Mutating an antibody Fv against a bacterial N-acetyltransferase

The target is an N-acetyltransferase from Gammaproteobacteria, shown here as a sequence that may be only one domain of the protein.

Target sequence: MTDVQHLPDEHRFVILHEGHEALLTYRLFKNGAQNAIDFNSTFVPPEFRGNGFAEKLVRAGIKWAKEQGYELHASCWYAAKFIR

Starting antibody Fv, heavy and light chains: VH: QVQLVQSGAEVKKPGASVKVSCKASGYNIKYNHVHWVRQAPGQGLEWMGEIFVAVGETNYNEKFNTRVTMTRDTSTSTVYMELSSLRSEDTAVYYCVLVPNTPLTDGFYYWGQGTTVTVSS VL: DIQLTQSPSFLSASVGDRVTITCSASTSVNGVEWYQQKPGKAPKLLIYTTSNLQSGVPSRFSGSGSGTEFTLTISSLQPEDFATYYCHQYYYNRWTFGQGTKLEIK

Predicted structure:
């Protein structure tokens, strides 16, 4: 299993696997005085679907966002399932 | 300063296709969604769909799913919306809309200037 | 799909009036945006995520609400505020707009 890498300057988390890239993108914004994050895209190449990569990406993103103290939002349907 | 500049107005006959371009400057849109929204004369705003620029993955409003194609050229920071089998009710202003991934911004949406498409016999 | 229903669809008011426009969602959403649109122009963002004022928007505009009920308030109507107003949501891989509220001068 390949590890999740965080590319913070590009606002995404990635898994590189067999020459392909799975990713989670996010957007940072202010909500009043609160710093917030919106997980807005999750993509897994068709060749890798069924390997749990989308879940690994989202869980890594949420863990990092909580460590930063961000208010969690998800406009991506998949990521939204994990934020409730 | 982020700018979205769309291609010019189009006049088409029923049954034709139209392809509208939207070029972004001042921001790298590669890892963003670009949305398309249209507005018929005197009507409200209607979401047509979105494209994730980096990989070209699309998500279309079911109403347009059989007739709309969204594409991109990441090297020119340009996205395209093509609507086929045009009808008179497709007469509208078409907008591209970007939500940038800038750190901790209070700005949410950048709209293109709009492209008027007129479908007439 | 989430539907947004605005009330009223049409409003006639005078300069100086306090105006409230409501947006009802068919299911709970985490927030809405409010746009102002003048004829021949692209929509202009006023409020994002329910209550956050977009930079450069006058403080007479405010937003509130949660769950399924949201409001836009203009505390003292100015001549430049006569426009059509839309609420908008972007959750669950789909954008939805309310049908619009046209605000005209009395």
């Amino acid at each position: 299993m390949t590890d999740v890498q965080h590319l913070p300057d590009e606002h995404r988390f990635v898994i590189l696997h067999e020459g392909h890239e799975a990713l989670l993108t996010y957007r940072l914004f202010k909500n009043g005085a609160q710093n917030a994050i919106d997980f807005n895209s999750t993509f897994v190449p068709p060749e890798f679907r069924g390997n749990g990569f989308a879940e690994k990406l989202v869980r890594a993103g949420i863990k990092w966002a909580k460590e930063q103290g961000y208010e969690l939002h998800a406009s991506c349907w998949y990521a939204a399932k994990f934020i409730r | 300063q982020v700018q979205l500049v769309q291609s010019g107005a189009e006049v088409k006959k029923p049954g034709a296709s139209v392809k509208v371009s939207c070029k972004a400057s001042g921001y790298n849109i590669k890892y963003n969604h670009v949305h398309w929204v249209r507005q018929a004369p005197g009507q409200g705003l209607e979401w047509m769909g979105e494209i994730f620029v980096a990989v070209g993955e699309t998500n279309y409003n079911e109403k347009f799913n059989t007739r709309v194609t969204m594409t991109r050229d990441t090297s020119t920071s340009t996205v395209y919306m093509e609507l086929s089998s045009l009808r008179s009710e497709d007469t509208a202003v078409y907008y591209c809309v970007l939500v940038p991934n800038t750190p901790l911004t209070d700005g949410f949406y950048y709209w293109g200037q709009g492209t008027t498409v007129t479908v007439s016999s | 799909d989430i539907q947004l229903t605005q009330s009223p669809s049409f409003l006639s008011a005078s300069v100086g009036d306090r105006v409230t426009i409501t947006c009802s969602a068919s299911t709970s959403v985490n927030g809405v945006e409010w746009y102002q649109q003048k004829p021949g122009k692209a929509p202009k963002l006023l409020i994002y995520t329910t209550s956050n004022l977009q930079s450069g928007v006058p403080s007479r505009f405010s937003g509130s609400g949660s769950g399924t009920e949201f409001t836009l308030t203009i505390s003292s109507l100015q001549p430049e505020d006569f426009a059509t107003y839309y609420c908008h949501q972007y959750y669950y891989n789909r954008w939805t707009f309310g049908q619009g509220t046209k605000l005209e001068i009395k």

Everything below is computed, not measured: a model predicts the structures, and each effect comes from comparing its scores for the interfaces. Residues are numbered sequentially along each chain, with H: for the antibody's heavy chain and L: for its light chain.

Round 1 brings H:p.Pro103Arg/L:p.Tyr92Arg. Predicted binding is much weaker, and the starting design stays the incumbent. H:Pro103, in CDR-H3, only grazes target Leu28. L:Tyr92, in CDR-L3, does more: it stacks against target Trp77, and its backbone hydrogen-bonds with the backbone of target Ser75. With both arginines in place, the model finds no placement it trusts. Losing an aromatic ring beside Trp77 may be part of the reason, though the two mutations can't be separated.

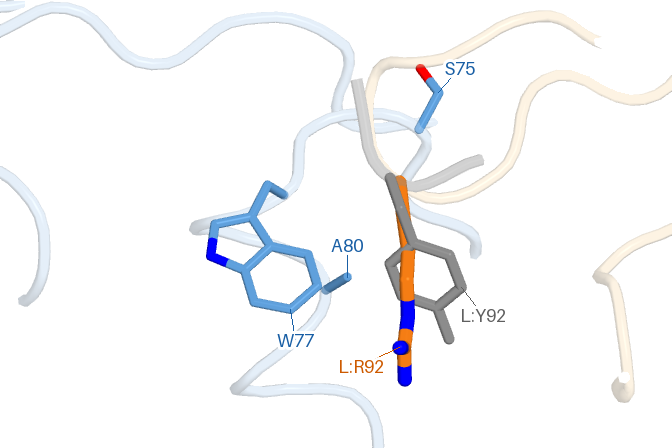
L:p.Tyr92Arg near target Ser75, Trp77 and Ala80, with the old side chain in gray, the new one in orange and the target's residues in blue. Here and below, any dashes link polar atoms that lie close in one sampled model; the text goes by what most predictions agree on, which may be fewer bonds.

Round 2 tries H:p.Val55Ser/H:p.Pro100Leu. Predicted binding is again much weaker, so the incumbent is unchanged. H:Val55, in CDR-H2, rests on target Phe43, while H:Pro100, in CDR-H3, has only slight contact with target Arg27. The variant has no dependable modelled pose. Serine is smaller and more polar than valine, which probably suits the greasy face of Phe43 less well, but the leucine could matter too.

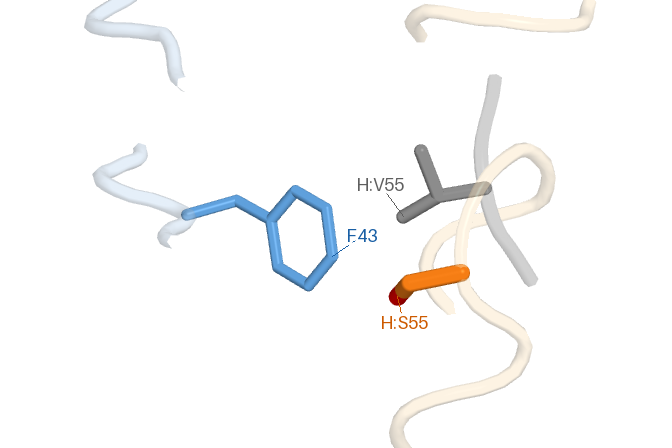
H:p.Val55Ser beside target Phe43.

Round 3 pairs two CDR-H3 mutations, H:p.Thr102Tyr/H:p.Leu104Glu. The result is much weaker predicted binding, and the incumbent holds. Before the change, H:Thr102 lightly touches target His11 and Leu28, and H:Leu104 has no lasting contact with the target at all. Afterwards the model can't place the binder with confidence. So little contact is at stake in the old pose that it doesn't explain so large a drop.

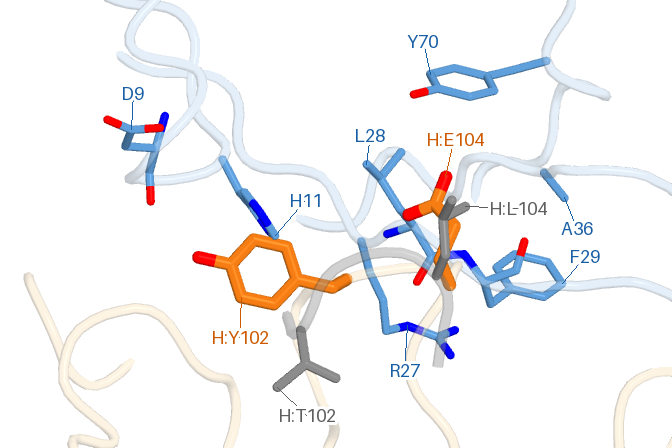
H:p.Thr102Tyr and H:p.Leu104Glu, laid onto the earlier design's pose, near target Asp9, His11, Arg27, Leu28, Phe29, Ala36 and Tyr70.

Round 4 stays in CDR-H3 with H:p.Val99Gly/H:p.Thr102Ile. Predicted binding is much weaker, and the incumbent remains. H:Val99 lies against target Arg27, and H:Thr102 is the light toucher of His11 and Leu28 from the previous round. No reliable pose survives. Glycine has no side chain to offer Arg27, a likely loss, but the isoleucine arrives at the same time and may share the blame.

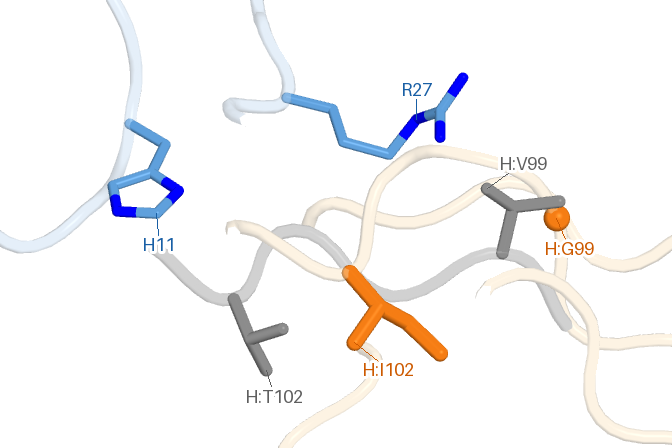
H:p.Val99Gly and H:p.Thr102Ile, laid onto the earlier design's pose, near target His11 and Arg27.

Round 5 makes H:p.Asn101Tyr/H:p.Phe108Leu, also in CDR-H3. Predicted binding is much weaker, and nothing is carried forward. H:Asn101 sits against target His11 and Arg27; H:Phe108 covers Arg27 and Phe29. In the variant the predicted interface is no longer trustworthy. Leucine is still hydrophobic but lacks the aromatic ring that phenylalanine sets against Arg27 and Phe29, which may count here, as may the much bulkier tyrosine.

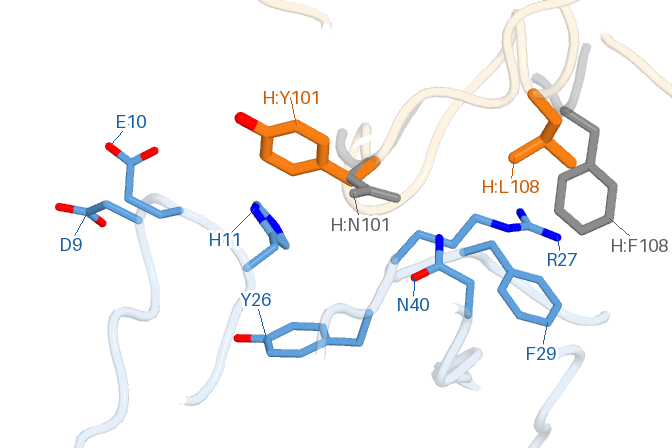
H:p.Asn101Tyr and H:p.Phe108Leu near target Asp9, Glu10, His11, Tyr26, Arg27, Phe29 and Asn40.

Round 6 combines H:p.Phe52Tyr/H:p.Pro100Trp. Much weaker predicted binding follows, leaving the incumbent as it was. H:Phe52, in CDR-H2, packs against target Leu23 and Thr25, and H:Pro100 brushes Arg27. The model loses its grip on the pose. Tyrosine keeps the ring and adds a polar hydroxyl, a small change; tryptophan is a far larger swap for proline, so its bulk may be the greater disturbance. The pair leaves this open.

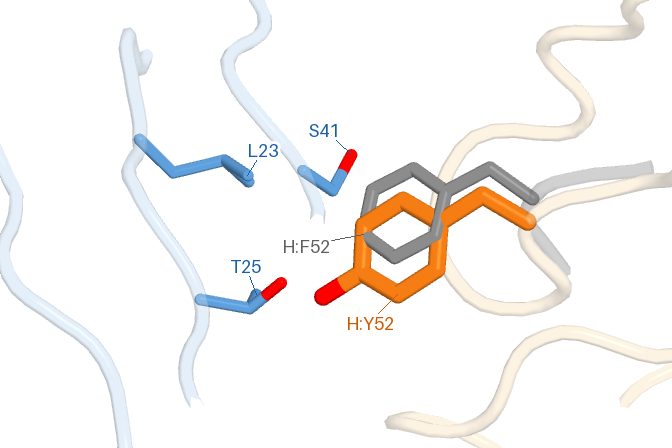
H:p.Phe52Tyr, laid onto the earlier design's pose, near target Leu23, Thr25 and Ser41.

Round 7 reaches across both chains with H:p.His33Gln/L:p.Asn52Asp. Predicted binding is much weaker, and the incumbent stands. H:His33, in CDR-H1, touches target Ser41. L:Asn52, in CDR-L2, is busier: it hydrogen-bonds to target Asn31 and to the backbone of Gly32. The new pose can't be relied on. Aspartate is close to asparagine in size but carries a negative charge, which may upset those hydrogen bonds.

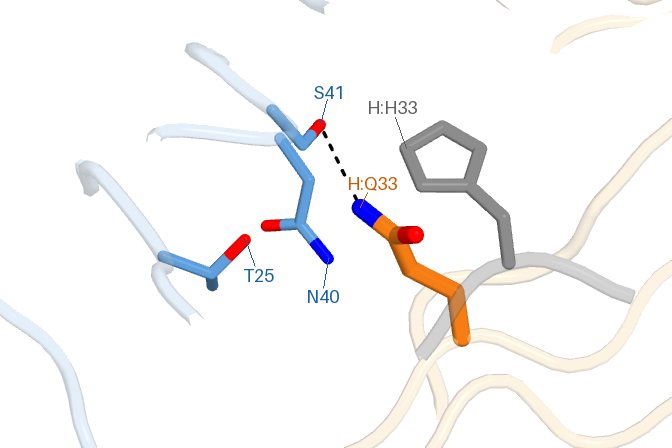
H:p.His33Gln near target Thr25, Asn40 and Ser41.

Round 8 introduces H:p.Val55Met/H:p.Asn101Thr. Predicted binding drops sharply, and the incumbent is kept. H:Val55 is the residue on target Phe43, and H:Asn101 the one against His11 and Arg27. Neither contact can be read with confidence in the variant. Methionine is as nonpolar as valine, so lost greasiness is a poor explanation at position 55; threonine's lack of an amide group at 101 is one possibility.

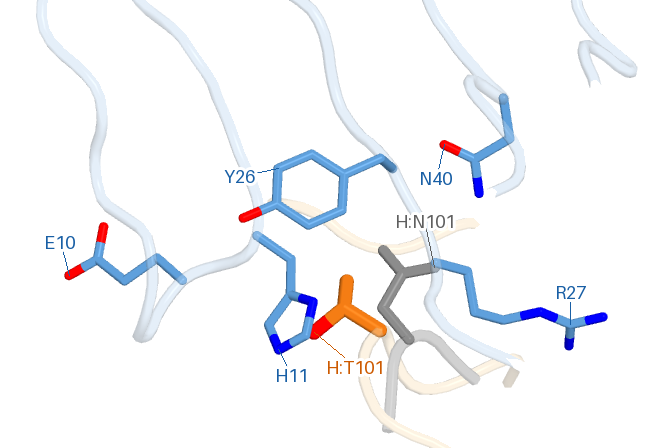
H:p.Asn101Thr near target Glu10, His11, Tyr26, Arg27 and Asn40.

Round 9 tests H:p.Pro100Ala/L:p.Asn52Ser. The outcome is much weaker predicted binding, with the incumbent retained. H:Pro100 has its faint contact with target Arg27, and L:Asn52 its hydrogen bonds to Asn31 and the Gly32 backbone. The model offers no firm pose for the pair. Serine is polar but shorter than asparagine, so it probably can't serve both partners as well.

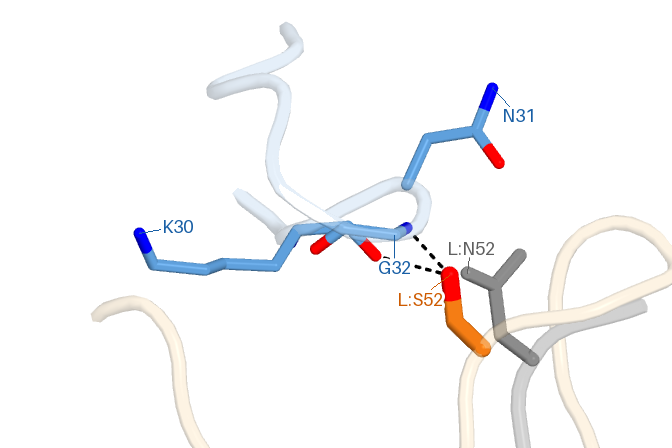
L:p.Asn52Ser near target Lys30, Asn31 and Gly32.

Round 10 has H:p.Leu104Glu/L:p.Tyr90Asp. Predicted binding is much weaker, and the incumbent stays put. H:Leu104 still has no steady partner on the target. L:Tyr90, in CDR-L3, hydrogen-bonds to target Arg27 and packs on Ser75. The variant's placement is uncertain. Aspartate's charge is opposite to that of Arg27, yet this doesn't rescue the pair; the loss of tyrosine's size and ring may outweigh it.

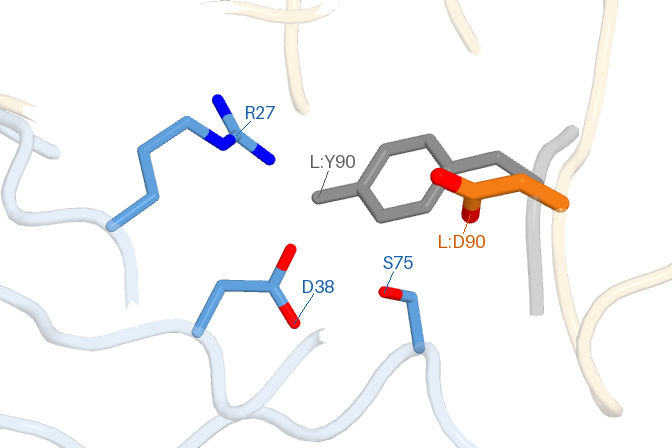
L:p.Tyr90Asp, laid onto the earlier design's pose, near target Arg27, Asp38 and Ser75.

Round 11 applies H:p.Glu57Asn/L:p.Thr49Phe. Predicted binding is stronger, and this variant becomes the incumbent. H:Asn57, in CDR-H2, keeps the packing on target Phe43 that H:Glu57 had. In CDR-L2, the light touch of L:Thr49 on Phe29, Asn31 and His73 becomes solid packing by L:Phe49. Two hydrogen bonds vanish elsewhere, H:Tyr31 to Arg12 and L:Tyr91 to His73. The added aromatic surface at L:49 plausibly outweighs them.

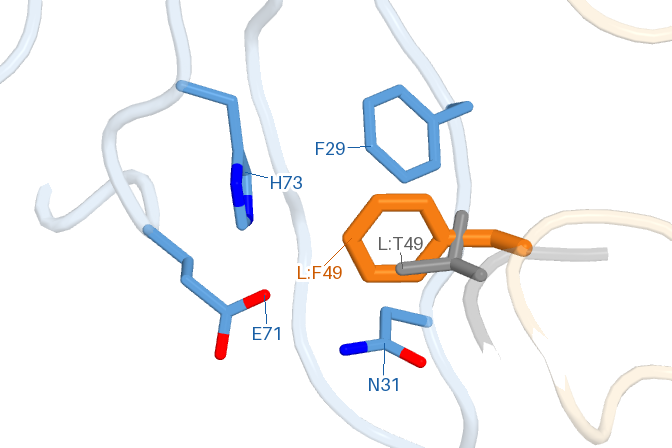
L:p.Thr49Phe near target Phe29, Asn31, Glu71 and His73.

Round 12 puts H:p.Thr102Asp/L:p.Asn93Arg onto the new incumbent. Predicted binding is weaker, so neither mutation is kept. H:Asp102 now packs on target His11. L:Arg93, in CDR-L3, keeps its backbone pairing with Ser75 and leans on Cys76, but loses the side-chain hydrogen bond that L:Asn93 makes to the backbone of Trp77. Meanwhile H:Pro103 and H:Phe108 come off Phe29, while H:Pro103 gains Arg27 and H:Leu104 gains Lys30. The lost packing on Phe29 may cost more than the new contacts return.

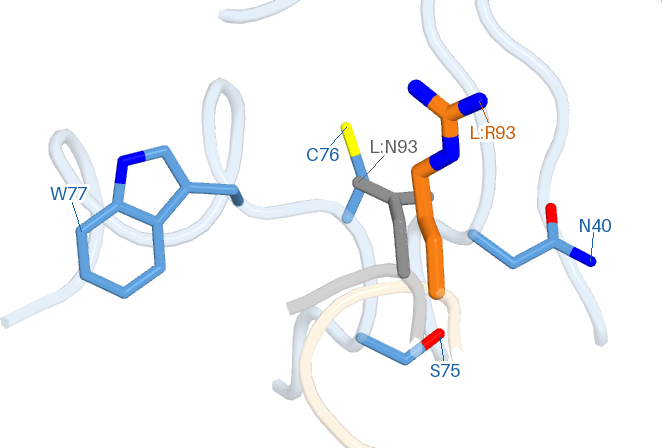
L:p.Asn93Arg near target Asn40, Ser75, Cys76 and Trp77.

Round 13 carries H:p.Tyr31Ile/H:p.Thr102Ser. Predicted binding is stronger, and the pair joins the incumbent. H:Tyr31, in CDR-H1, hydrogen-bonds to target Glu10 and packs on Glu10 and Arg12; H:Ile31 keeps only the packing on Glu10. H:Ser102 touches His11 and Leu28 as lightly as threonine did. H:Leu104 gains packing on Lys30, while H:Phe108 loses Phe29. On balance, these contacts don't account for the gain.

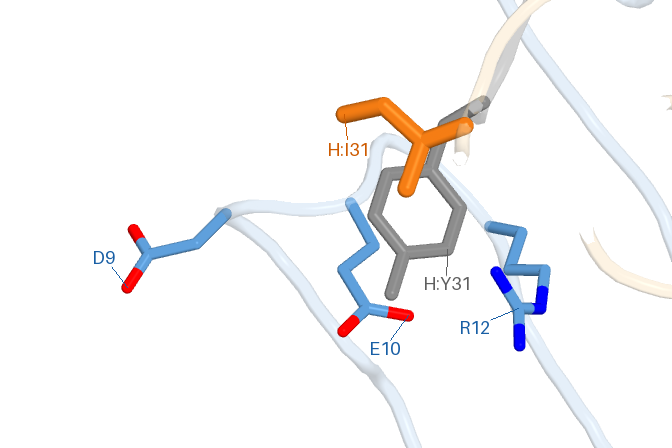
H:p.Tyr31Ile near target Asp9, Glu10 and Arg12.

Round 14 follows with H:p.Ile31His/H:p.Pro103Ile. Predicted binding is stronger once more, and the variant takes over as incumbent. H:His31 stays on target Glu10 and adds a hydrogen bond to Arg12. H:Ile103 keeps proline's packing on Phe29 and gains a backbone-to-backbone hydrogen bond with Leu28. L:Asn30, in CDR-L1, also picks up a hydrogen bond to the backbone of Ala74. A polar ring at H:31, where isoleucine had none, probably helps, but the pair shares the credit.

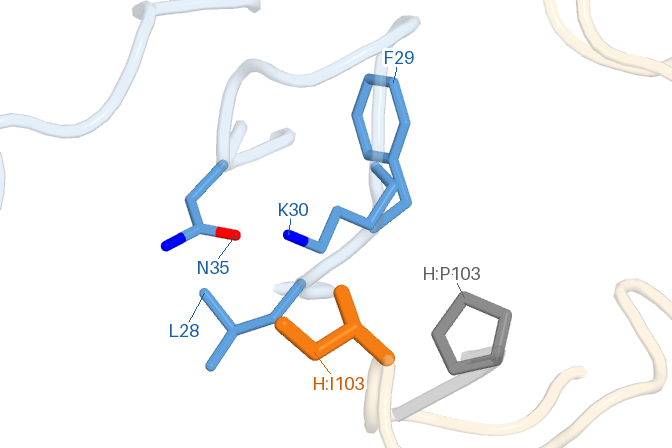
H:p.Pro103Ile, with the old binder laid onto the new pose, near target Leu28, Phe29, Lys30 and Asn35.

Round 15 changes neighboring light-chain positions, L:p.Tyr48Arg/L:p.Phe49Tyr. Predicted binding is much weaker, and the incumbent is untouched. L:Tyr48, a framework residue, grazes target Phe29 and Lys30; L:Arg48 has no lasting contact. L:Tyr49 still packs on Phe29 but gives up Asn31 and His73. L:Tyr91 gains Ala74 and Ser75, yet H:Pro100 and H:Phe108 lose their backbone hydrogen bonds to Arg27, and H:Phe108 its packing there. Placing arginine's positive charge near Lys30 may contribute.

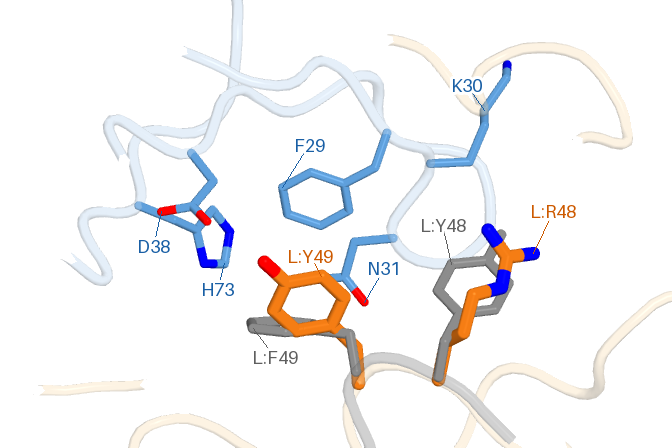
L:p.Tyr48Arg and L:p.Phe49Tyr near target Phe29, Lys30, Asn31, Asp38 and His73.

Round 16 tests H:p.His33Ser/H:p.Phe52Trp. Predicted binding is weaker, and the incumbent keeps its place. H:His33 now hydrogen-bonds to target Thr25, a link the smaller serine lacks. H:Phe52 packs on Arg12, Leu23 and Thr25; H:Trp52 holds Thr25 but trades the other two for Asn40 and Ser41. H:Val55 also loses Leu23, and L:Asn30 and L:Asn93 lose hydrogen bonds to the backbones of Ala74 and Asn40. Tryptophan's extra size may be what shifts the packing.

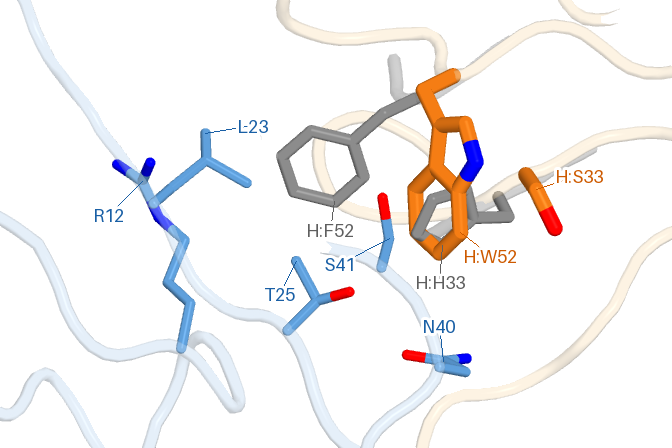
H:p.His33Ser and H:p.Phe52Trp near target Arg12, Leu23, Thr25, Asn40 and Ser41.

The best design overall is therefore the one from round 14, with much stronger predicted binding than the starting Fv. It differs by H:p.Tyr31His/H:p.Glu57Asn/H:p.Thr102Ser/H:p.Pro103Ile/L:p.Thr49Phe.

Final antibody Fv, heavy and light chains: VH: QVQLVQSGAEVKKPGASVKVSCKASGYNIKHNHVHWVRQAPGQGLEWMGEIFVAVGNTNYNEKFNTRVTMTRDTSTSTVYMELSSLRSEDTAVYYCVLVPNSILTDGFYYWGQGTTVTVSS VL: DIQLTQSPSFLSASVGDRVTITCSASTSVNGVEWYQQKPGKAPKLLIYFTSNLQSGVPSRFSGSGSGTEFTLTISSLQPEDFATYYCHQYYYNRWTFGQGTKLEIK

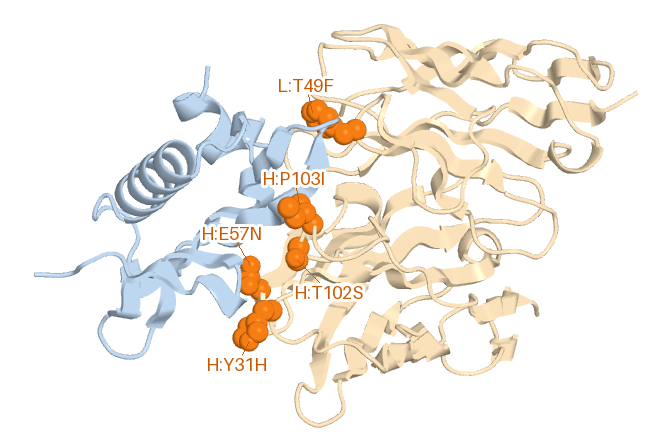
The whole final complex, with the target in pale blue, the binder in pale orange and the side chains that differ from the start as orange spheres.

What does this target want from a binder? The predictions favor nonpolar and aromatic side chains over its exposed strands. H:Phe52 covers Leu23 and Thr25, and neither tyrosine nor tryptophan replaces it well in the pairs tried. L:49 favors phenylalanine, against Phe29, Asn31 and His73; threonine there makes less contact, and tyrosine appears only in a losing pair. H:Val55, H:Val99 and H:Phe108 are also best left alone on present evidence.

Polar side chains belong where they have partners. L:Asn52 serves Asn31 and Gly32, and both substitutes, aspartate and serine, sit in much weaker pairs. L:Asn93 reaches the backbones of Asn40 and Trp77. H:His33 suits Thr25, and H:His31 suits Glu10 and Arg12. H:Asn57 rests on Phe43 without glutamate's charge.

In CDR-H3, the predictions favor a small serine at H:102 and isoleucine at H:103, and keeping H:Pro100 and H:Asn101. The mutations to avoid first are glutamate at H:104, in two losing pairs with different partners, and arginine at H:103, L:48, L:92 or L:93. Every round changes two positions at once, so each of these lessons is a lead to test singly, not a settled rule.